# Substitutions in an antibody Fv directed at a Chryseobacterium sorting-domain protein

Target, a secretion system C-terminal sorting domain-containing protein from the Chryseobacterium group: MAVSDVNKVSFKYYPNPVKDILTLSSSEKVNSISIYNVAGQLIKSNKDANTIDMSTLSTGIYLIKTNIGSEIQTFKVIKK

Starting Fv: VH: QVQLVQSGAEVKKPGASVKVSCKASGYTFTDYAINWVRQAPGQGLEWMGLIMSVFDFKNYAQKLQGRVTMTTDTSTSTAYMELRSLRSDDTAVYYCARQDYGGYFDYWGQGTLVTVSS VL: DIQMTQSPSSLSASVGDRVTITCKASQNIGYRLGWYQQKPGKAPKRLIYSASTLDSGVPSRFSGSGSGTEFTLTISNLQPEDFATYYCQQVASLPWTFGQGTKLEIK

Here is the predicted structure of the unmutated complex.
């Protein structure tokens, strides 16, 4: 019988709050990082990198969508 | 092809609630925000709020805060808008619209007429 | 909140005419403006985004211009299918807001 547990990819993100560079750390490959504002507008994205430069963004809350391994992960960060 | 198909017209009494559905097809539902916009008879467009399913994040128009709930069911690619404590001035056509990455509404549902009368 | 004011509220015109609809924002919104067309009984349809970029399938007789606080939608060589209500929308900040609409009627 298959177990329907959620096997989420373990990862860390830092710093939060972030001033300049947001870094993701995982044993799986970080395939993309996308930054959305709270209005659902895509602000910035990258591919095949575990960092993304937020230095030019306004202070506030941002929503991060990232593809790590085969999984989509989401979290929010505070830009200072 | 992108399509948003809404549930049918509703007639409600004051004080009731209504829940309008918006089934999306032709794209990856979790990639785009869904907005709700209403239009009272003979009037302009009024933004009600948005929901971003991938973030489980919502933002409601201030005047509707406390009376509106927006949800999604990602397994059926369906967005829902529930408006409670209906009043006669809630009579309107209710639209769902997909928000593109720039914030503009590129695809709209056909509209759902909600009539609130005693 | 950013208020969007359209002018005129309505106008009458003939097939073949050139008409201009103005939209003013209460603060600088850059190019973050869309235009929508709505025919009676139908949902709005996006015409223009980013102030001046025509949506796919929109005839070239439609054009948008402006930035900052003042924007125009121009329809050249008016056709029978162009008689509708037009709305501008700002996407600079929440809440999203629309102009009050401009009803374009046949003379």
């Amino acid at each position: 019988m298959a177990v329907s547990d959620v096997n989420k990819v373990s990862f860390k993100y830092y710093p939060n709050p972030v001033k300049d560079i947001l870094t993701l750390s995982s044993s799986e490959k970080v395939n993309s990082i996308s930054i959305y504002n709270v209005a659902g507008q895509l602000i910035k994205s990258n591919k095949d990198a575990n960092t993304i430069d937020m230095s030019t963004l306004s202070t506030g809350i941002y929503l991060i969508k990232t593809n790590i391994g085969s999984e989509i992960q989401t979290f929010k960060v505070i830009k200072k | 092809q992108v399509q948003l198909v809404q549930s049918g017209a509703e007639v409600k009494k004051p004080g009731a609630s209504v829940k309008v559905s918006c089934k999306a097809s032709g794209y990856t539902f979790t990639d785009y925000a869904i907005n709700w916009v209403r239009q009272a008879p003979g009037q302009g467009l009024e933004w009600m709020g948005l929901i971003m399913s991938v973030f489980d994040f919502k933002n409601y128009a201030q005047k509707l805060q406390g009376r509106v709930t927006m949800t999604t069911d990602t397994s059926t690619s369906t967005a829902y808008m529930e408006l409670r404590s209906l009043r006669s001035d809630d009579t309107a056509v209710y639209y769902c619209a997909r928000q593109d990455y720039g914030g503009y509404f590129d695809y709209w549902g056909q509209g759902t007429l909600v009539t609130v009368s005693s | 909140d950013i208020q969007m004011t359209q002018s005129p509220s309505s106008l009458s015109a003939s097939v073949g005419d050139r008409v201009t609809i103005t939209c003013k924002a209460s603060q600088n919104i850059g190019y973050r403006l869309g235009w929508y067309q709505q025919k009676p009984g139908k949902a709005p349809k996006r015409l223009i985004y980013s102030a001046s970029t025509l949506d796919s399938g929109v005839p070239s007789r439609f054009s948008g211009s402006g930035s900052g606080t003042e924007f125009t939608l121009t329809i050249s060589n008016l056709q029978p299918e162009d008689f509708a209500t037009y709305y501008c929308q700002q996407v600079a900040s929440l809440p999203w807001t629309f102009g009050q609409g401009t009803k374009l009627e046949i003379k």

Antibody residues are labelled HC (heavy chain) or LC (light chain) and numbered sequentially along each chain. Residues without a chain label belong to the target. All structures, and all effects on binding, are computed rather than measured.

The site comprises strand residues Tyr36, Leu63, Ile64, Lys65, Ile72 and Thr74, and a loop running from Val38 to Leu42. In the starting model, HC CDR2 lies against the strands and the start of the loop, while HC Asp31 forms a salt bridge with Lys65. HC Gln99 hydrogen-bonds to the backbone of Ala39 and Gly40, and the backbones of HC Tyr101, HC Gly102 and LC Val91 bond to Leu42 or Gln41. HC Leu50, LC Leu94 and LC Trp96 surround Ala39.

Each trial is compared with the parent sequence, meaning the best design up to that point.

## Trial 1. HC Val54→Leu

HC Val54, in CDR2, only grazes Thr74. Leucine is predicted to stabilize the complex, and the variant becomes the parent sequence. It rests against both Lys65 and Thr74, probably because its extra carbon lets it reach their nonpolar portions.

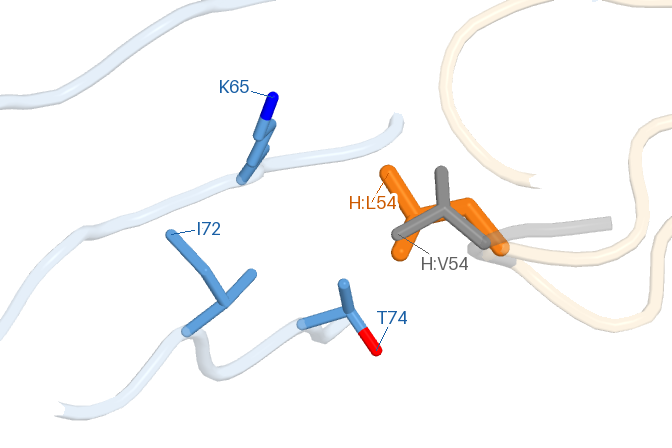
HC Val54→Leu beside Lys65, Ile72 and Thr74, with the old side chain in gray, the new one in orange and target residues in blue. Only one of the repeated predictions is pictured each time, with dashes for its possible hydrogen bonds; the text goes by what most predictions agree on, which may be fewer bonds.

## Trial 2. HC Met52→Leu

HC Met52, also in CDR2, contacts Val38, Gly40 and Leu63. Predicted affinity falls with leucine, so methionine stays. The new residue merely brushes Gly40 and Leu63, although HC Tyr101 gains contact with Tyr36. A shorter, branched side chain may fit this space less well than flexible methionine.

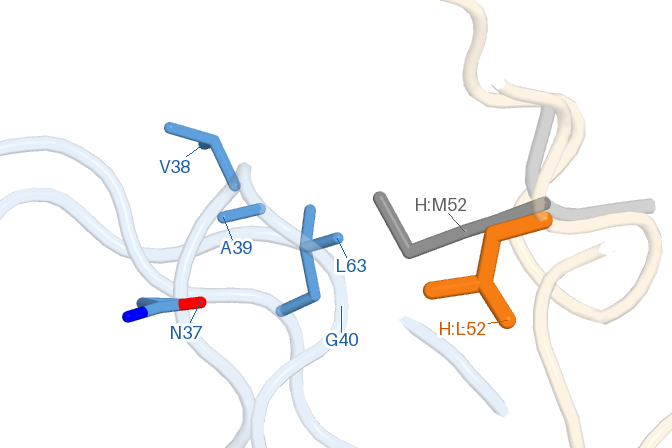
HC Met52→Leu with Asn37, Val38, Ala39, Gly40 and Leu63.

## Trial 3. HC Asp100→Ser

HC Asp100, in CDR3, has only marginal contact with Gly40. The substitution is predicted to weaken binding and is discarded. Serine makes no lasting target contact, HC Leu50 leaves Ala39, and HC Met52 exchanges Val38 and Gly40 for Tyr36. These shifts suggest that the aspartate helps position the binding loops.

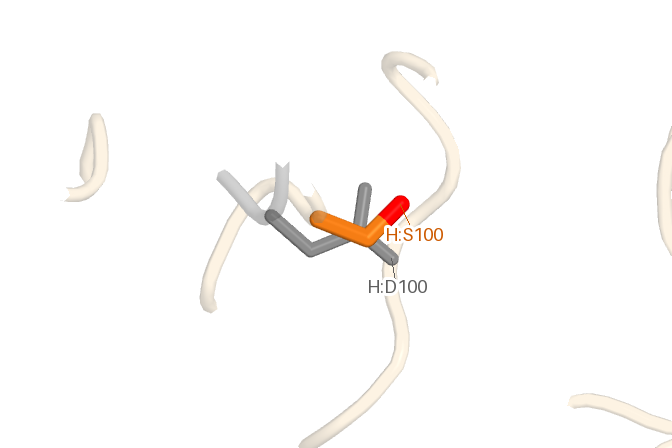
HC Asp100→Ser, with no target residue near enough to be drawn.

## Trial 4. HC Phe55→Tyr

HC Phe55, in CDR2, lies across Tyr36, Leu63, Ile64, Lys65 and Thr74. The tyrosine variant is a much poorer predicted binder and is not kept. Its ring loses Tyr36 and Lys65, and HC Phe57 separates from Leu63. The added hydroxyl may be hard to accommodate without displacing the ring.

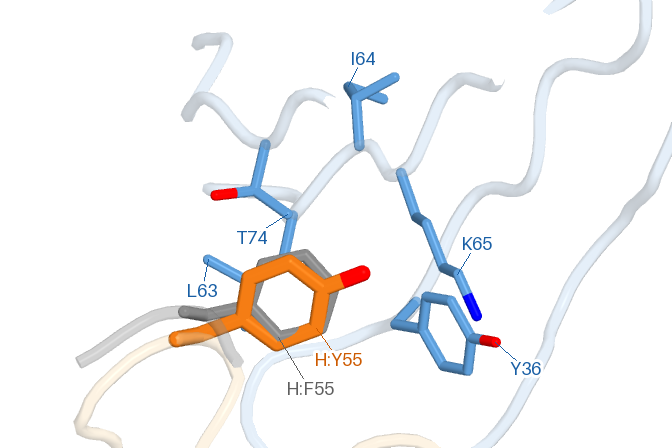
HC Phe55→Tyr among Tyr36, Leu63, Ile64, Lys65 and Thr74.

## Trial 5. HC Phe55→Gln

Glutamine replaces the same phenylalanine on the target strands. This is predicted to destabilize the complex greatly, and the parent sequence stands. Only Leu63 and Thr74 remain in contact. A polar amide is probably a poor cover for this largely nonpolar surface.

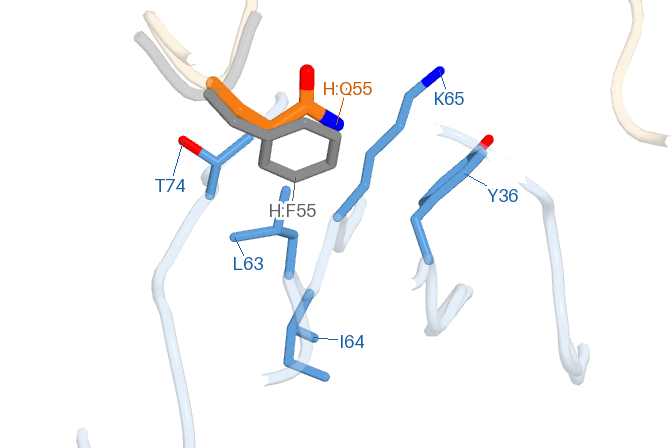
HC Phe55→Gln among Tyr36, Leu63, Ile64, Lys65 and Thr74.

## Trial 6. HC Tyr101→Phe, HC Gly103→Lys and LC Leu94→Met

HC Tyr101 lies against Leu42 and shares a backbone hydrogen bond with it. HC Gly103 lightly touches Gln41, and LC Leu94 contacts Ala39. The combination is predicted to be very harmful and is dropped. The variant cannot be placed reliably on the target, so its contacts offer no explanation. Lysine could crowd the space that glycine leaves near Gln41, but no substitution is tested separately.

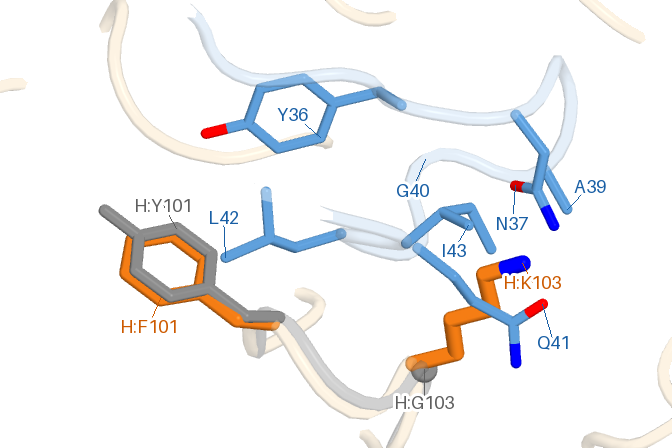
HC Tyr101→Phe and HC Gly103→Lys, with the variant laid onto the parent's pose beside Tyr36, Asn37 and Ala39 through Ile43.

## Trial 7. HC Phe55→Val

Valine replaces the ring that spans Tyr36, Leu63 through Lys65, and Thr74. Predicted affinity falls steeply, and phenylalanine is retained. Valine reaches only Leu63 and Lys76. Neighbouring contacts rearrange, with HC Met52 losing Val38 and Leu63, and HC Leu54 moving onto Leu63. Although nonpolar, valine appears too small to fill the ring's place.

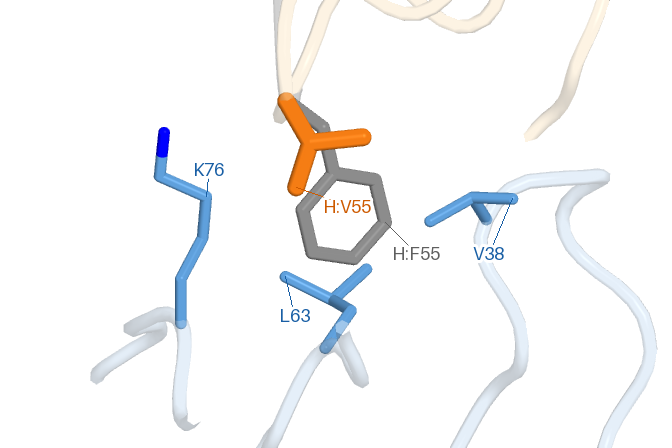
HC Phe55→Val with Val38, Leu63 and Lys76, the parent binder being laid onto the new pose.

## Trial 8. HC Lys58→Thr

HC Lys58, in CDR2, has no persistent contact with the target. Threonine gives a better predicted binder and joins the parent sequence. It makes no steady contact either, so the interface does not explain the gain. An effect on loop conformation or charge is possible.

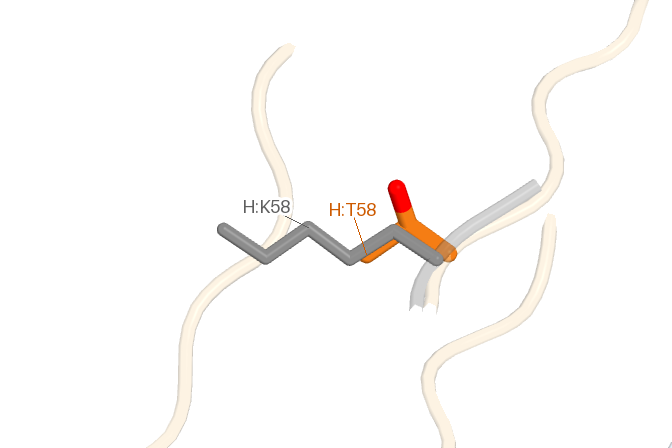
HC Lys58→Thr, with no target residue within drawing range.

## Trial 9. HC Phe57→Leu, HC Tyr101→Pro and HC Gly102→Lys

HC Phe57 contacts Val38 and Leu63. HC Tyr101 lies against Leu42, and the backbones of HC Tyr101 and HC Gly102 bond to Leu42 and Gln41, respectively. Together the substitutions are predicted to strengthen binding, and all three are carried forward.

Each new residue keeps its predecessor's contacts, while HC Met52 moves from Val38, Gly40 and Leu63 to Tyr36. Proline may stiffen CDR3 in a suitable shape, but the gain cannot be assigned to any one substitution.

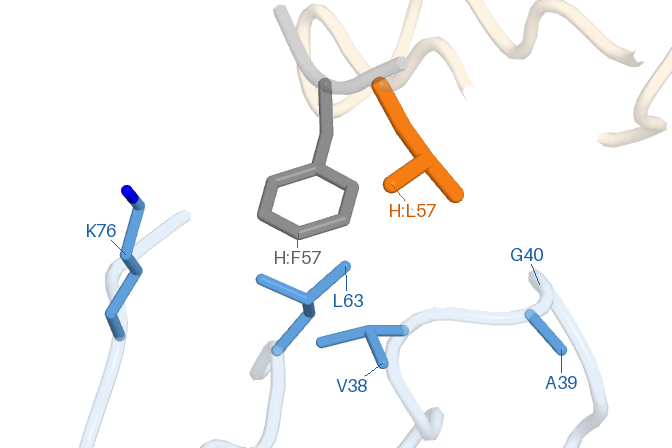
HC Phe57→Leu with Val38, Ala39, Gly40, Leu63 and Lys76.

## Trial 10. HC Leu54→His, HC Phe55→Tyr and HC Leu57→Met

HC Leu54 contacts Lys65 and Thr74, HC Phe55 spans the strands, and HC Leu57 touches Val38 and Leu63. This set is predicted to weaken binding severely and is not adopted.

Histidine loses Lys65, and methionine trades Val38 for Lys76. Tyrosine gains a hydrogen bond to the Ile64 backbone but again loses Tyr36 and Lys65. HC Gln99 also loses its bond to Gly40. Trial 4 makes tyrosine a likely contributor, though the other substitutions may add to the loss.

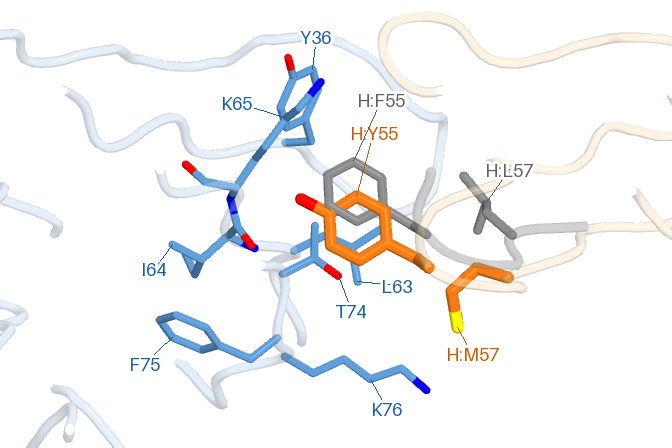
HC Phe55→Tyr and HC Leu57→Met with Tyr36, Leu63 through Lys65, and Thr74 through Lys76.

## Trial 11. HC Leu54→Tyr

HC Leu54 sits against Lys65 and Thr74. With tyrosine, predicted affinity falls sharply, so leucine remains. The new ring touches only Thr74, HC Phe55 also loses Lys65, and HC Met52 returns from Tyr36 to Gly40 and Leu63. The bulkier side chain probably disturbs the seating of CDR2.

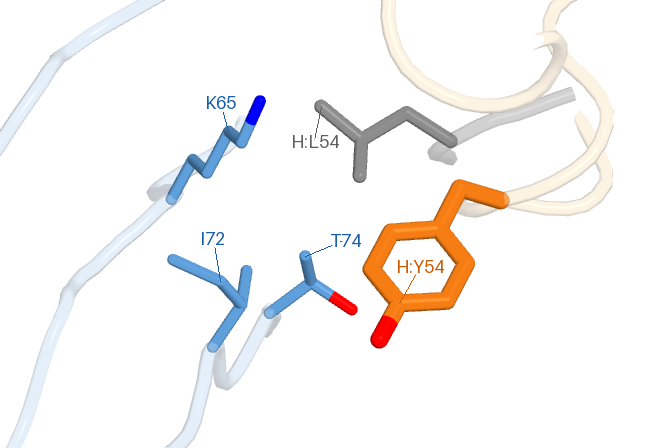
HC Leu54→Tyr beside Lys65, Ile72 and Thr74.

## Trial 12. HC Pro101→Leu

HC Pro101 contacts Leu42 and forms a backbone hydrogen bond with it. Leucine is predicted to be harmless but brings no clear gain, and the parent sequence is unchanged. Both interactions persist, although HC Gln99 loses its bond to Gly40. The tolerance suggests that proline's rigidity is not essential.

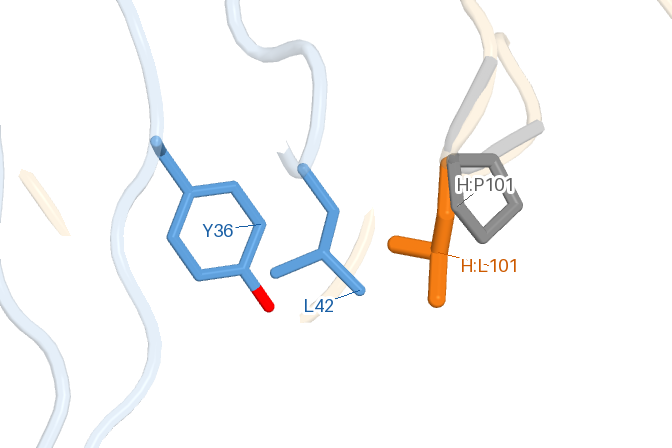
HC Pro101→Leu beside Tyr36 and Leu42.

## Trial 13. HC Phe55→Met

Methionine replaces the phenylalanine contacting Tyr36, Leu63, Ile64, Lys65 and Thr74. The substitution is predicted to be harmful and is set aside. All of those contacts survive, which may be why the penalty is milder than with tyrosine, glutamine or valine. A flexible chain presumably fits less snugly than a flat, rigid ring.

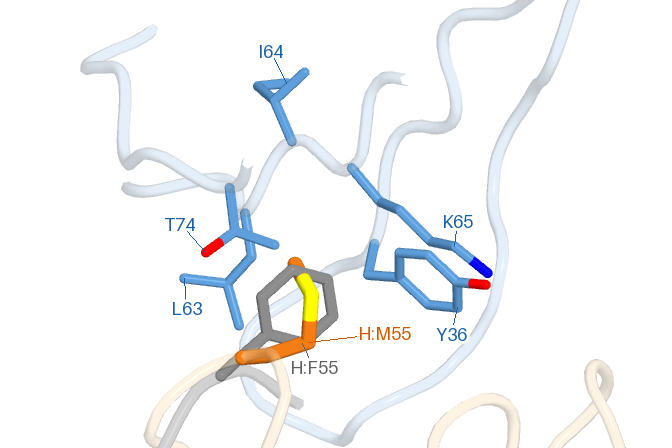
HC Phe55→Met among Tyr36, Leu63, Ile64, Lys65 and Thr74.

## Trial 14. HC Pro101→Met

Methionine replaces the proline that touches and bonds to Leu42. Predicted affinity is essentially unchanged, and proline stays. Methionine preserves both interactions and also reaches Tyr36, to no evident benefit. The backbone bond may matter more here than the choice of nonpolar side chain.

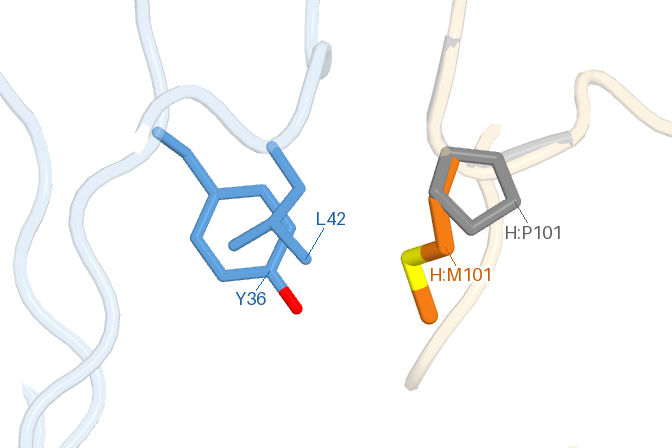
HC Pro101→Met beside Tyr36 and Leu42.

## Trial 15. HC Asp31→Leu, HC Leu54→Thr and HC Gly103→Asp

HC Asp31, in CDR1, pairs with Lys65. HC Leu54 contacts Lys65 and Thr74, and HC Gly103 skims Gln41. The substitutions are predicted to destabilize the complex strongly and are not retained. No dependable binding geometry emerges. Leucine cannot form the salt bridge, threonine has less reach than leucine, and aspartate adds bulk and charge, but their effects cannot be separated.

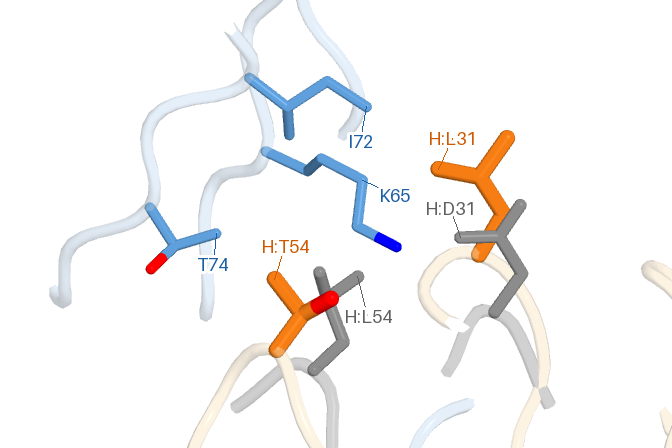
HC Leu54→Thr and HC Asp31→Leu with Lys65, Ile72 and Thr74.

## Final design

The best design is the variant from trial 9: VH: QVQLVQSGAEVKKPGASVKVSCKASGYTFTDYAINWVRQAPGQGLEWMGLIMSLFDLTNYAQKLQGRVTMTTDTSTSTAYMELRSLRSDDTAVYYCARQDPKGYFDYWGQGTLVTVSS VL: DIQMTQSPSSLSASVGDRVTITCKASQNIGYRLGWYQQKPGKAPKRLIYSASTLDSGVPSRFSGSGSGTEFTLTISNLQPEDFATYYCQQVASLPWTFGQGTKLEIK

It carries HC Val54→Leu, Phe57→Leu, Lys58→Thr, Tyr101→Pro and Gly102→Lys, and is a far better predicted binder than the starting Fv. Its interface is modelled with confidence and includes a hydrogen bond from HC Asn59 to the Val38 backbone.

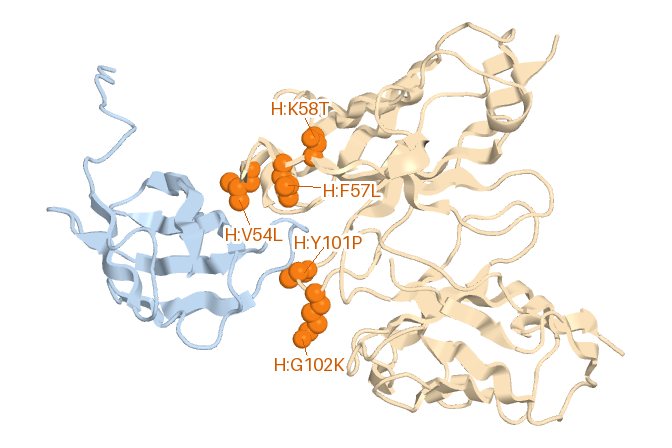
The whole final complex, with the target in pale blue, the binder in pale orange and side chains that differ from the start as orange spheres.

## What the predictions favor at this site

On the target strands, the predictions favor closely fitted nonpolar side chains. Phenylalanine at HC 55 outperforms every replacement tried. HC 54 suits leucine, which reaches Lys65 and Thr74, and HC 52 prefers methionine to leucine. Leucine at HC 57 covers Val38 and Leu63, and HC Asp31 supplies a countercharge for Lys65, though neither is tested alone.

The target loop is held largely by hydrogen bonds involving backbone atoms, through HC 59, 99, 101 and 102 and LC 91, with LC Leu94 and LC Trp96 against Ala39. HC 101 accepts proline, leucine or methionine about equally. Aspartate is favored over serine at HC 100, and threonine over lysine at HC 58, despite little or no target contact.

The predictions argue against polar or small residues at HC 55, even the addition of a hydroxyl, and against tyrosine at HC 54. Replacing HC Gly103 also warrants caution, since both variants that do so lose a reliable binding geometry, although each carries other substitutions.